# Minibinder design against Asp/Glu/hydantoin racemase from Phycisphaerae

Target sequence: MQRQKRITFIHTSPTMIPVFSGLAGQLLTGVQVLHMVDEALLMDITSFQQVPKATLKRAVLHVLNADQAGTDLIMVTCSSIGPAVQIAGQLINTPVLRVDEPMAELAVKTGARIGVLATLPSTLIPTTELIHGKAKAISREIQLKTDLCQGAFAAIISGDSQTHDMIVRSAILRMAQEVDVIVLAQASMARVADSIPKGQVRTPILSSPRPAVERAALILGCGNA

Starting binder sequence: MKILFAYRDPERGHLYASAEENGVEFNAVKIYIGDDADADDDDRDDDDYNVKVYGADGRKLRVSRAYARRIVRAAKRYLRSQ

Co-folded model of the target and the binder:
Amino acid sequence: MQRQKRITFIHTSPTMIPVFSGLAGQLLTGVQVLHMVDEALLMDITSFQQVPKATLKRAVLHVLNADQAGTDLIMVTCSSIGPAVQIAGQLINTPVLRVDEPMAELAVKTGARIGVLATLPSTLIPTTELIHGKAKAISREIQLKTDLCQGAFAAIISGDSQTHDMIVRSAILRMAQEVDVIVLAQASMARVADSIPKGQVRTPILSSPRPAVERAALILGCGNA
Amino acid sequence: MKILFAYRDPERGHLYASAEENGVEFNAVKIYIGDDADADDDDRDDDDYNVKVYGADGRKLRVSRAYARRIVRAAKRYLRSQ
Repeated sequence: MQRQKRITFIHTSPTMIPVFSGLAGQLLTGVQVLHMVDEALLMDITSFQQVPKATLKRAVLHVLNADQAGTDLIMVTCSSIGPAVQIAGQLINTPVLRVDEPMAELAVKTGARIGVLATLPSTLIPTTELIHGKAKAISREIQLKTDLCQGAFAAIISGDSQTHDMIVRSAILRMAQEVDVIVLAQASMARVADSIPKGQVRTPILSSPRPAVERAALILGCGNA
Repeated sequence: MKILFAYRDPERGHLYASAEENGVEFNAVKIYIGDDADADDDDRDDDDYNVKVYGADGRKLRVSRAYARRIVRAAKRYLRSQ
């Protein structure tokens, strides 16, 4: 490589910094890693059924700012604001990646019956639209089934992680009986899936962070040789 | 009351139920506290104190002790029929 590559992650929560820093340390050897966080976006994402246009505009502005500061790849790690990637990508030459895009591609290649689990309503439309777009791109007929894991978000914001995890885990187990592949629409749900004993669920369970960083490695030329 | 799905955590025996009654869907979770769920605390009935119910909008619902017990009993019946 002529020069050290740079990736910039755009988050709505500082809790994502260690997640993506850890993956970048494993998969993006030699790449400079930067993080941008705007917690105010999270308030809107959690308060509204759909992300307001003003919130989406601010997400676009963060992508444009990262581009102007100089970076080789930008990744938006919040699924609710994933549509900002398409919008901003029309304005800049730097590659911009939605964290959930590689997961959605894998889901439509894995099976026709796809379960989508979320805890925030603002995630469902962007996630389902992305999956439908990926299915259309490969001419695959699919059926989506969604579950909002009702109560999980209320539990976690009140500090009750046990109740949150029980609701999400139970939704996974129920959905596994009905679909060919499960998609965890929010990166934070991967932890709960990891807690399920091996062999208890035969249905593939996909999460976004690792496939996204693997895609980043390929784009930056630091993946497997 | 109709149980749509129920699950019992194998490690600690916590219960989850997805249920419907009179057109109203809800999720309920019973969490056991400590190793024995502290059954000696008479003013903290396990059936109603540690039962949390969430409506279709995801918000916590307040339910009576009697209703919480009905949910737990229905979930246990569902699990026995599996």

All structures and binding outcomes here were computed, not measured in experiments.

## Design 1: Y7G/A56R

The binder's Tyr7, on strand 1, lay against target Met166, Arg169, Ser170 and Leu173, while its loop residue Ala56 grazed target Gln150. Replacing both was predicted to impair binding severely, so the starting design remained the incumbent. No reliable binding arrangement emerged. Removing a broad aromatic contact was a likely cause, although Arg56 may have contributed.

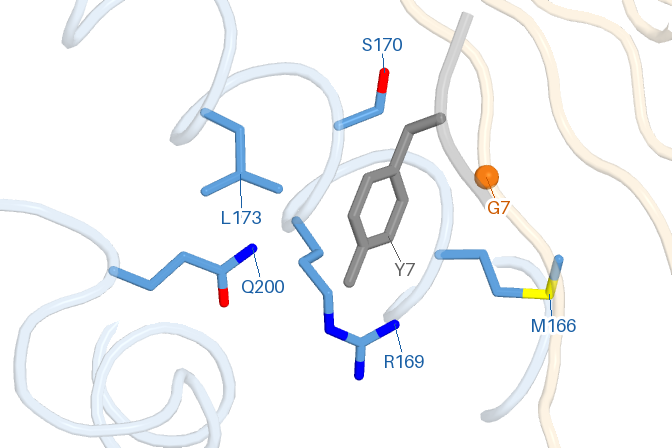
Y7G beside target Met166, Arg169, Ser170 and Leu173, with the old side chain gray, the new one orange and target residues blue. Each close-up shows one of several predicted models, with close polar atoms joined by dashes; the discussion ignores those that don't recur across predictions.

## Design 2: A56P

Here only binder Ala56, with its faint contact to target Gln150, was changed. Predicted binding improved, and this design became the incumbent. The backbones of binder Pro56 and Gly58 both formed hydrogen bonds to Gln150. Proline restricts backbone rotation, so it probably held the loop in a shape suited to these bonds.

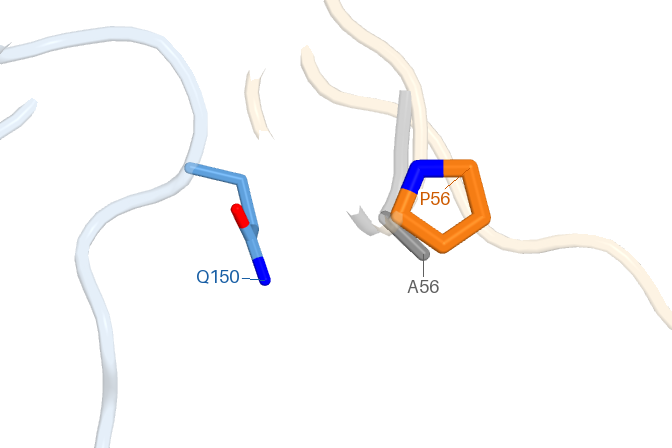
A56P beside target Gln150.

## Design 3: D9F

Binder Asp9, on strand 1, rested against target Met166. Phenylalanine in its place was strongly disfavored by the calculation, and the change was dropped. The binder could not be placed with confidence. Although aromatic rings often pair well with methionine, this one may have been too bulky for the site.

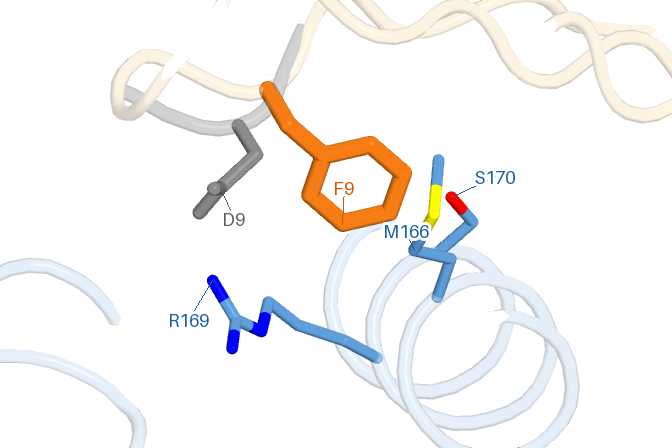
D9F near target Met166, Arg169 and Ser170.

## Design 4: Y54F/Y78W

Binder Tyr54, on strand 4, contacted target Gly151, Ala154, Thr163 and Ile167, whereas Tyr78, in the binder's helix, had no lasting target contact. The modelled interface improved, and both changes passed into the incumbent.

Phe54 kept the same partners except Ala154, and Trp78 also stayed off the interface. Shedding a hydroxyl may have suited this largely nonpolar patch, but neither change was tested alone.

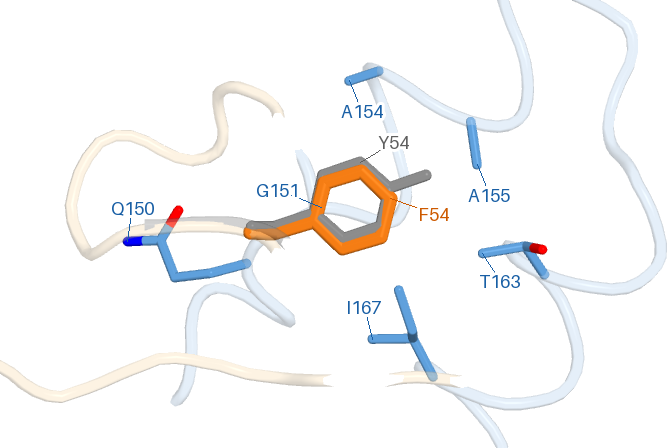
Y54F among target Gln150, Gly151, Ala154, Thr163 and Ile167.

## Design 5: R77A

Arg77, in the binder's helix, made no persistent contact with the target. With alanine there, predicted binding was essentially unchanged, and the incumbent kept its arginine. Ala77 made no steady contact either, consistent with a position that contributed little to the interface.

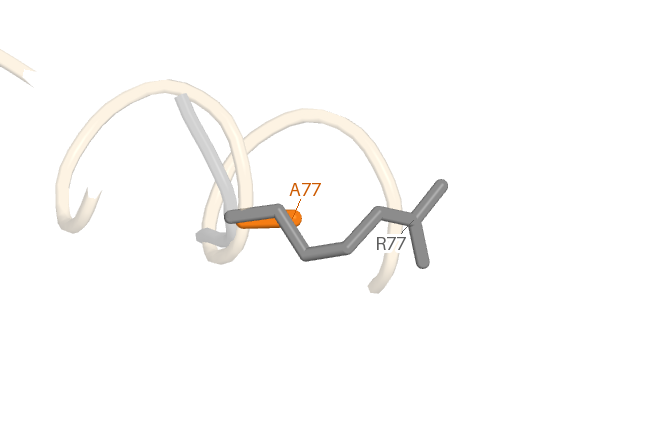
R77A, with no target residue close enough to be drawn.

## Design 6: G58V

Gly58, in the binder's loop, hydrogen-bonded through its backbone to target Gln150. The valine variant was predicted to bind far more weakly and was set aside. Val58 only brushed target Ala154, and the bonds to Gln150 from binder positions 56 and 58 both disappeared. The loop probably needed a backbone shape accessible to glycine but awkward for branched valine.

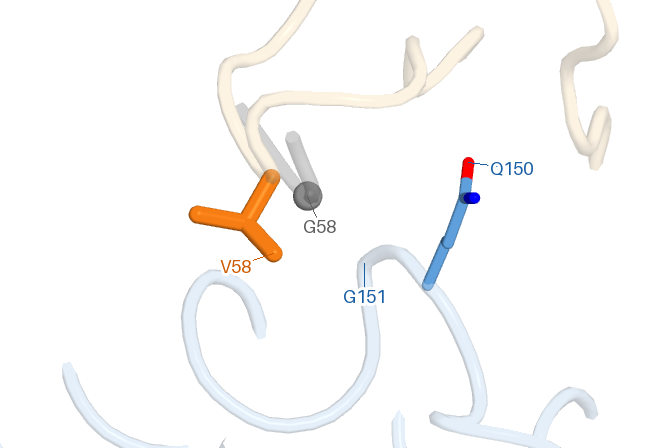
G58V near target Gln150 and Gly151.

## Design 7: H14M/V29N

Binder His14, on strand 2, touched target Met166, and binder Val29, on strand 3, sat against Thr163, Met166 and Ile167. Changing both greatly reduced predicted binding, so the incumbent stood. The calculation found no dependable placement for the binder. Burying a polar asparagine against methionine and isoleucine could have been costly, though the effect of Met14 could not be separated.

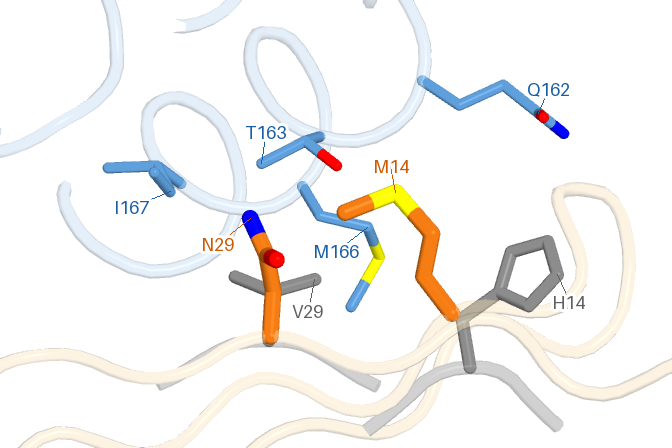
H14M/V29N laid onto the earlier design's pose, near target Gln162, Thr163, Met166 and Ile167.

## Design 8: H14N/Y16F

On the binder's strand 2, His14 leaned on target Met166, and Tyr16 on Ile167 and Ser170. The double change was favored by the calculation and became the incumbent.

Asn14 and Phe16 kept the same partners, so the contacts did not explain the gain. A less polar ring beside Ile167 may have helped, but so may the smaller side chain at position 14.

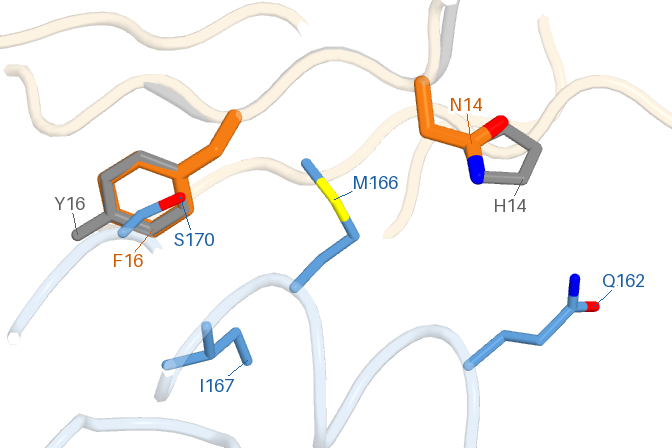
H14N/Y16F beside target Gln162, Met166, Ile167 and Ser170.

## Design 9: D9F/I31F

In the incumbent, binder Asp9 only skimmed target Met166, and the binder's loop residue Ile31 rested on target Gln162. With phenylalanine at both positions, the modelled interface deteriorated sharply, and neither change was kept.

Phe9 reached target Met166 and Arg169, while Phe31 met Gln162, Thr163 and Met166. However, the binder shifted: its Tyr7 lost Met166 and Arg169, and its Val29 lost Thr163. The added rings apparently made their contacts at the expense of established ones.

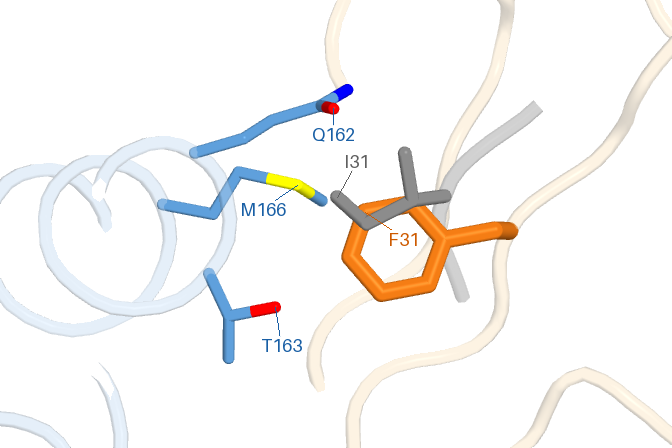
I31F, from the double variant, near target Gln162, Thr163 and Met166.

## Design 10: I31F

Binder Ile31, which contacted target Gln162, was next changed on its own. Predicted binding was reduced, and isoleucine stayed.

Phe31 touched target Gln162 and Thr163, and binder Phe16 gained Met166. Meanwhile, binder Tyr7, Asn14 and Val29 lost target Arg169, Met166 and Thr163, respectively. The larger ring seemed to disturb neighboring packing even without Phe9.

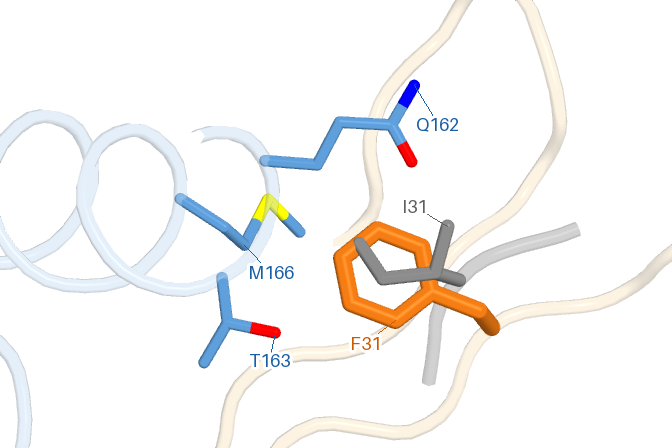
I31F near target Gln162, Thr163 and Met166.

## Design 11: F5L

Binder Phe5, on strand 1, spanned Ser170, Leu173 and Arg174 on the target helix. Leucine was predicted to impair binding greatly and was not adopted. Leu5 retained only Arg174, and a new contact between binder Phe16 and target Met166 did not compensate. Though also hydrophobic, leucine probably lacked the reach and flat face needed to cover this stretch.

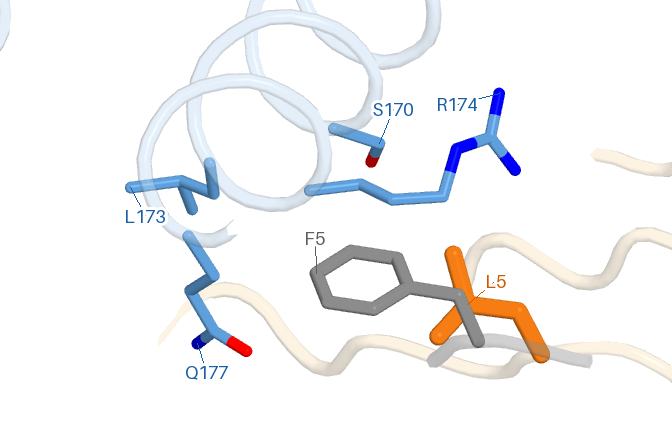
F5L beside target Ser170, Leu173, Arg174 and Gln177.

## Design 12: L4V/F5L

This design changed binder Leu4, which lightly touched target Arg174, together with Phe5, which covered Ser170, Leu173 and Arg174. The calculation strongly disfavored the pair, leaving the incumbent in place. Val4 remained marginal, and Leu5 again held only Arg174. Since F5L alone had a similar outcome, losing the ring was probably explanation enough.

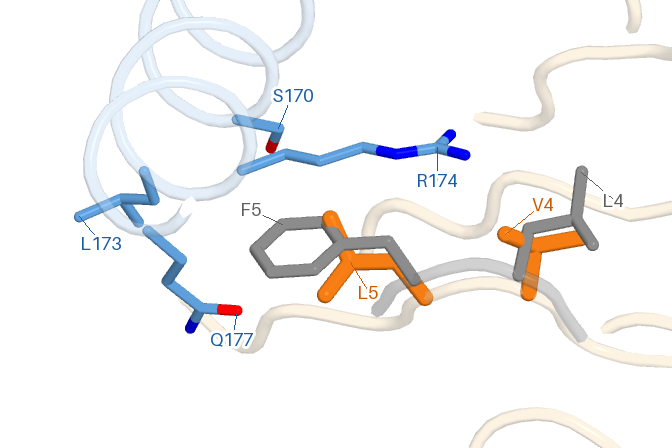
L4V/F5L near target Ser170, Leu173, Arg174 and Gln177.

## Design 13: V29F/P56T

Binder Val29 nestled against target Thr163, Met166 and Ile167, and the backbone of binder Pro56 bonded to target Gln150. The variant replacing both was predicted to bind much more weakly and was discarded. Its position on the target was uncertain. Phenylalanine may have overfilled valine's space, threonine may have loosened the loop, or both.

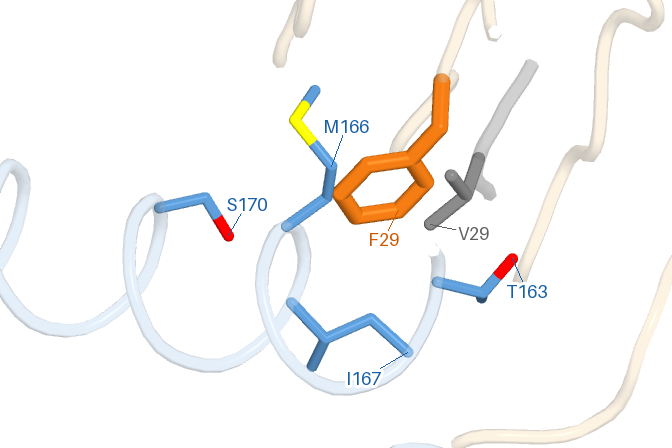
V29F near target Thr163, Met166, Ile167 and Ser170.

## Design 14: D9F

The change at binder Asp9, now only just in contact with target Met166, was repeated alone on the current incumbent. Predicted binding fell steeply, and aspartate was retained. As in design 3, no trustworthy placement emerged, suggesting that the intervening changes had made no room for a ring here.

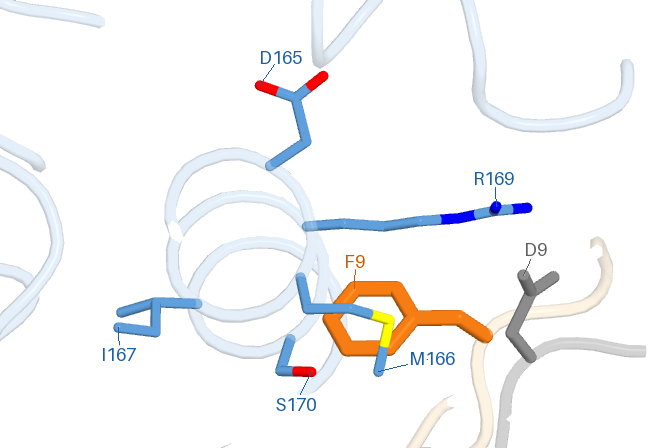
D9F laid onto the earlier design's pose, near target Asp165, Met166, Ile167, Arg169 and Ser170.

## Design 15: R12T/S18D

Arg12, in a binder loop, grazed target Gln162, and Ser18, on the binder's strand 2, hydrogen-bonded to target Arg174. The modelled interface deteriorated greatly when both were changed, so the incumbent held.

Thr12 had no steady target contact, while Asp18 formed a salt bridge with Arg174. These contacts did not readily explain so large a loss. The cost of stripping water from aspartate may have offset the charge pairing, but either change could have been responsible.

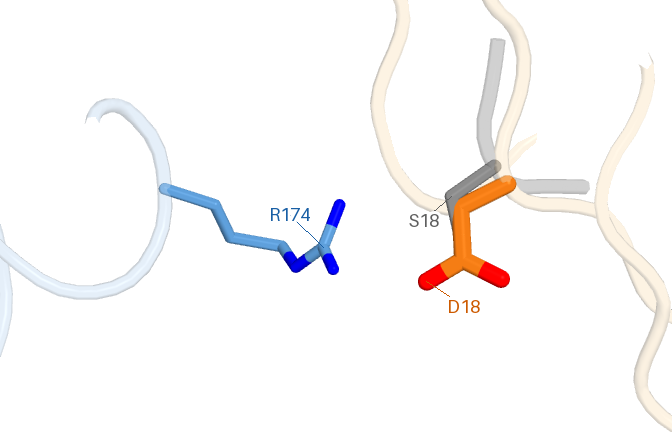
S18D beside target Arg174.

## Design 16: V29H/I31Y

Binder Val29 lay on target Thr163, Met166 and Ile167, with binder Ile31 nearby on Gln162. Replacing both was predicted to impair binding, and the pair was not carried forward.

His29 contacted target Gln162, Thr163 and Met166 and hydrogen-bonded to Thr163, but lost Ile167. Tyr31 only brushed Gln162 and Thr163. Contact with Met166 was gained by binder Phe16 and lost by Asn14. The bulkier pair probably fitted less well despite the new hydrogen bond.

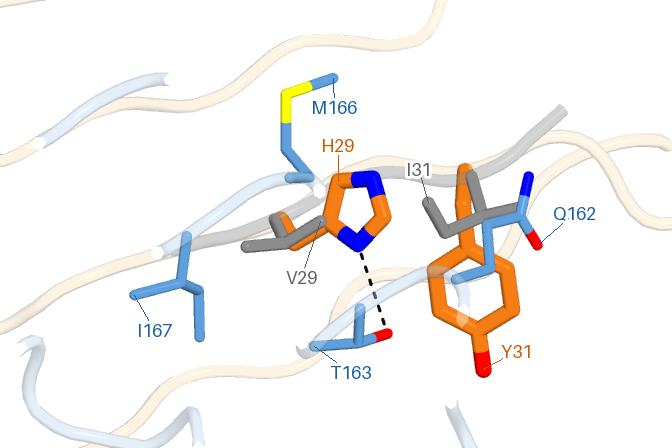
V29H/I31Y among target Gln162, Thr163, Met166 and Ile167.

## The resulting binder

Design 8 was the best overall, carrying H14N/Y16F/Y54F/A56P/Y78W. Its interface was modelled with confidence, and its predicted binding was greatly improved over the start.

Final binder sequence: MKILFAYRDPERGNLFASAEENGVEFNAVKIYIGDDADADDDDRDDDDYNVKVFGPDGRKLRVSRAYARRIVRAAKRWLRSQ

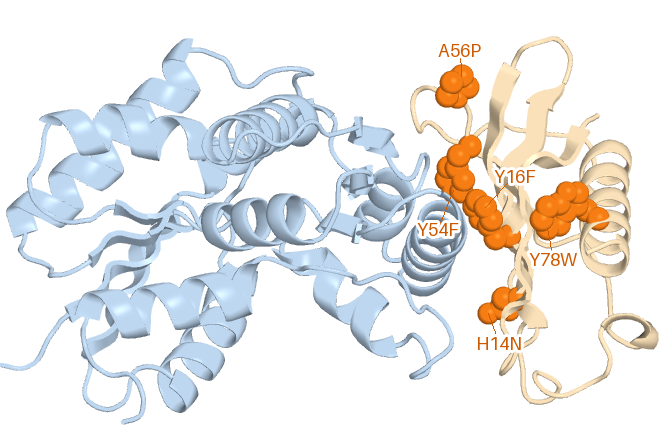
The final complex, with the target pale blue, the binder pale orange and side chains that differ from the start as orange spheres.

## What the predictions favor on this target

The predictions favored a binder sheet lying along the target helix from Gln162 to Arg174. Binder Phe5 covered target Ser170, Leu173 and Arg174, where leucine was a poor substitute, and Tyr7 covered Met166, Arg169 and Leu173. Binder Phe16 and Phe54 flanked target Ile167, with Asn14 on Met166, though each of these three arrived alongside another change. Compact nonpolar side chains suited binder positions 29 and 31: every replacement was disfavored, although only I31F was tested alone.

The favored loop used binder Pro56 and Gly58 to make backbone hydrogen bonds to target Gln150. Further polar links ran from binder Ser18 to target Arg174, Asn27 to the Gln150 backbone, and Lys52 to Asp160; the last two were never varied.

The calculations argued against phenylalanine at binder position 9 or 31, valine at 58, and probably removing the ring at 7. A new salt bridge or extra contacts did not guarantee tighter predicted binding, particularly when existing packing was lost.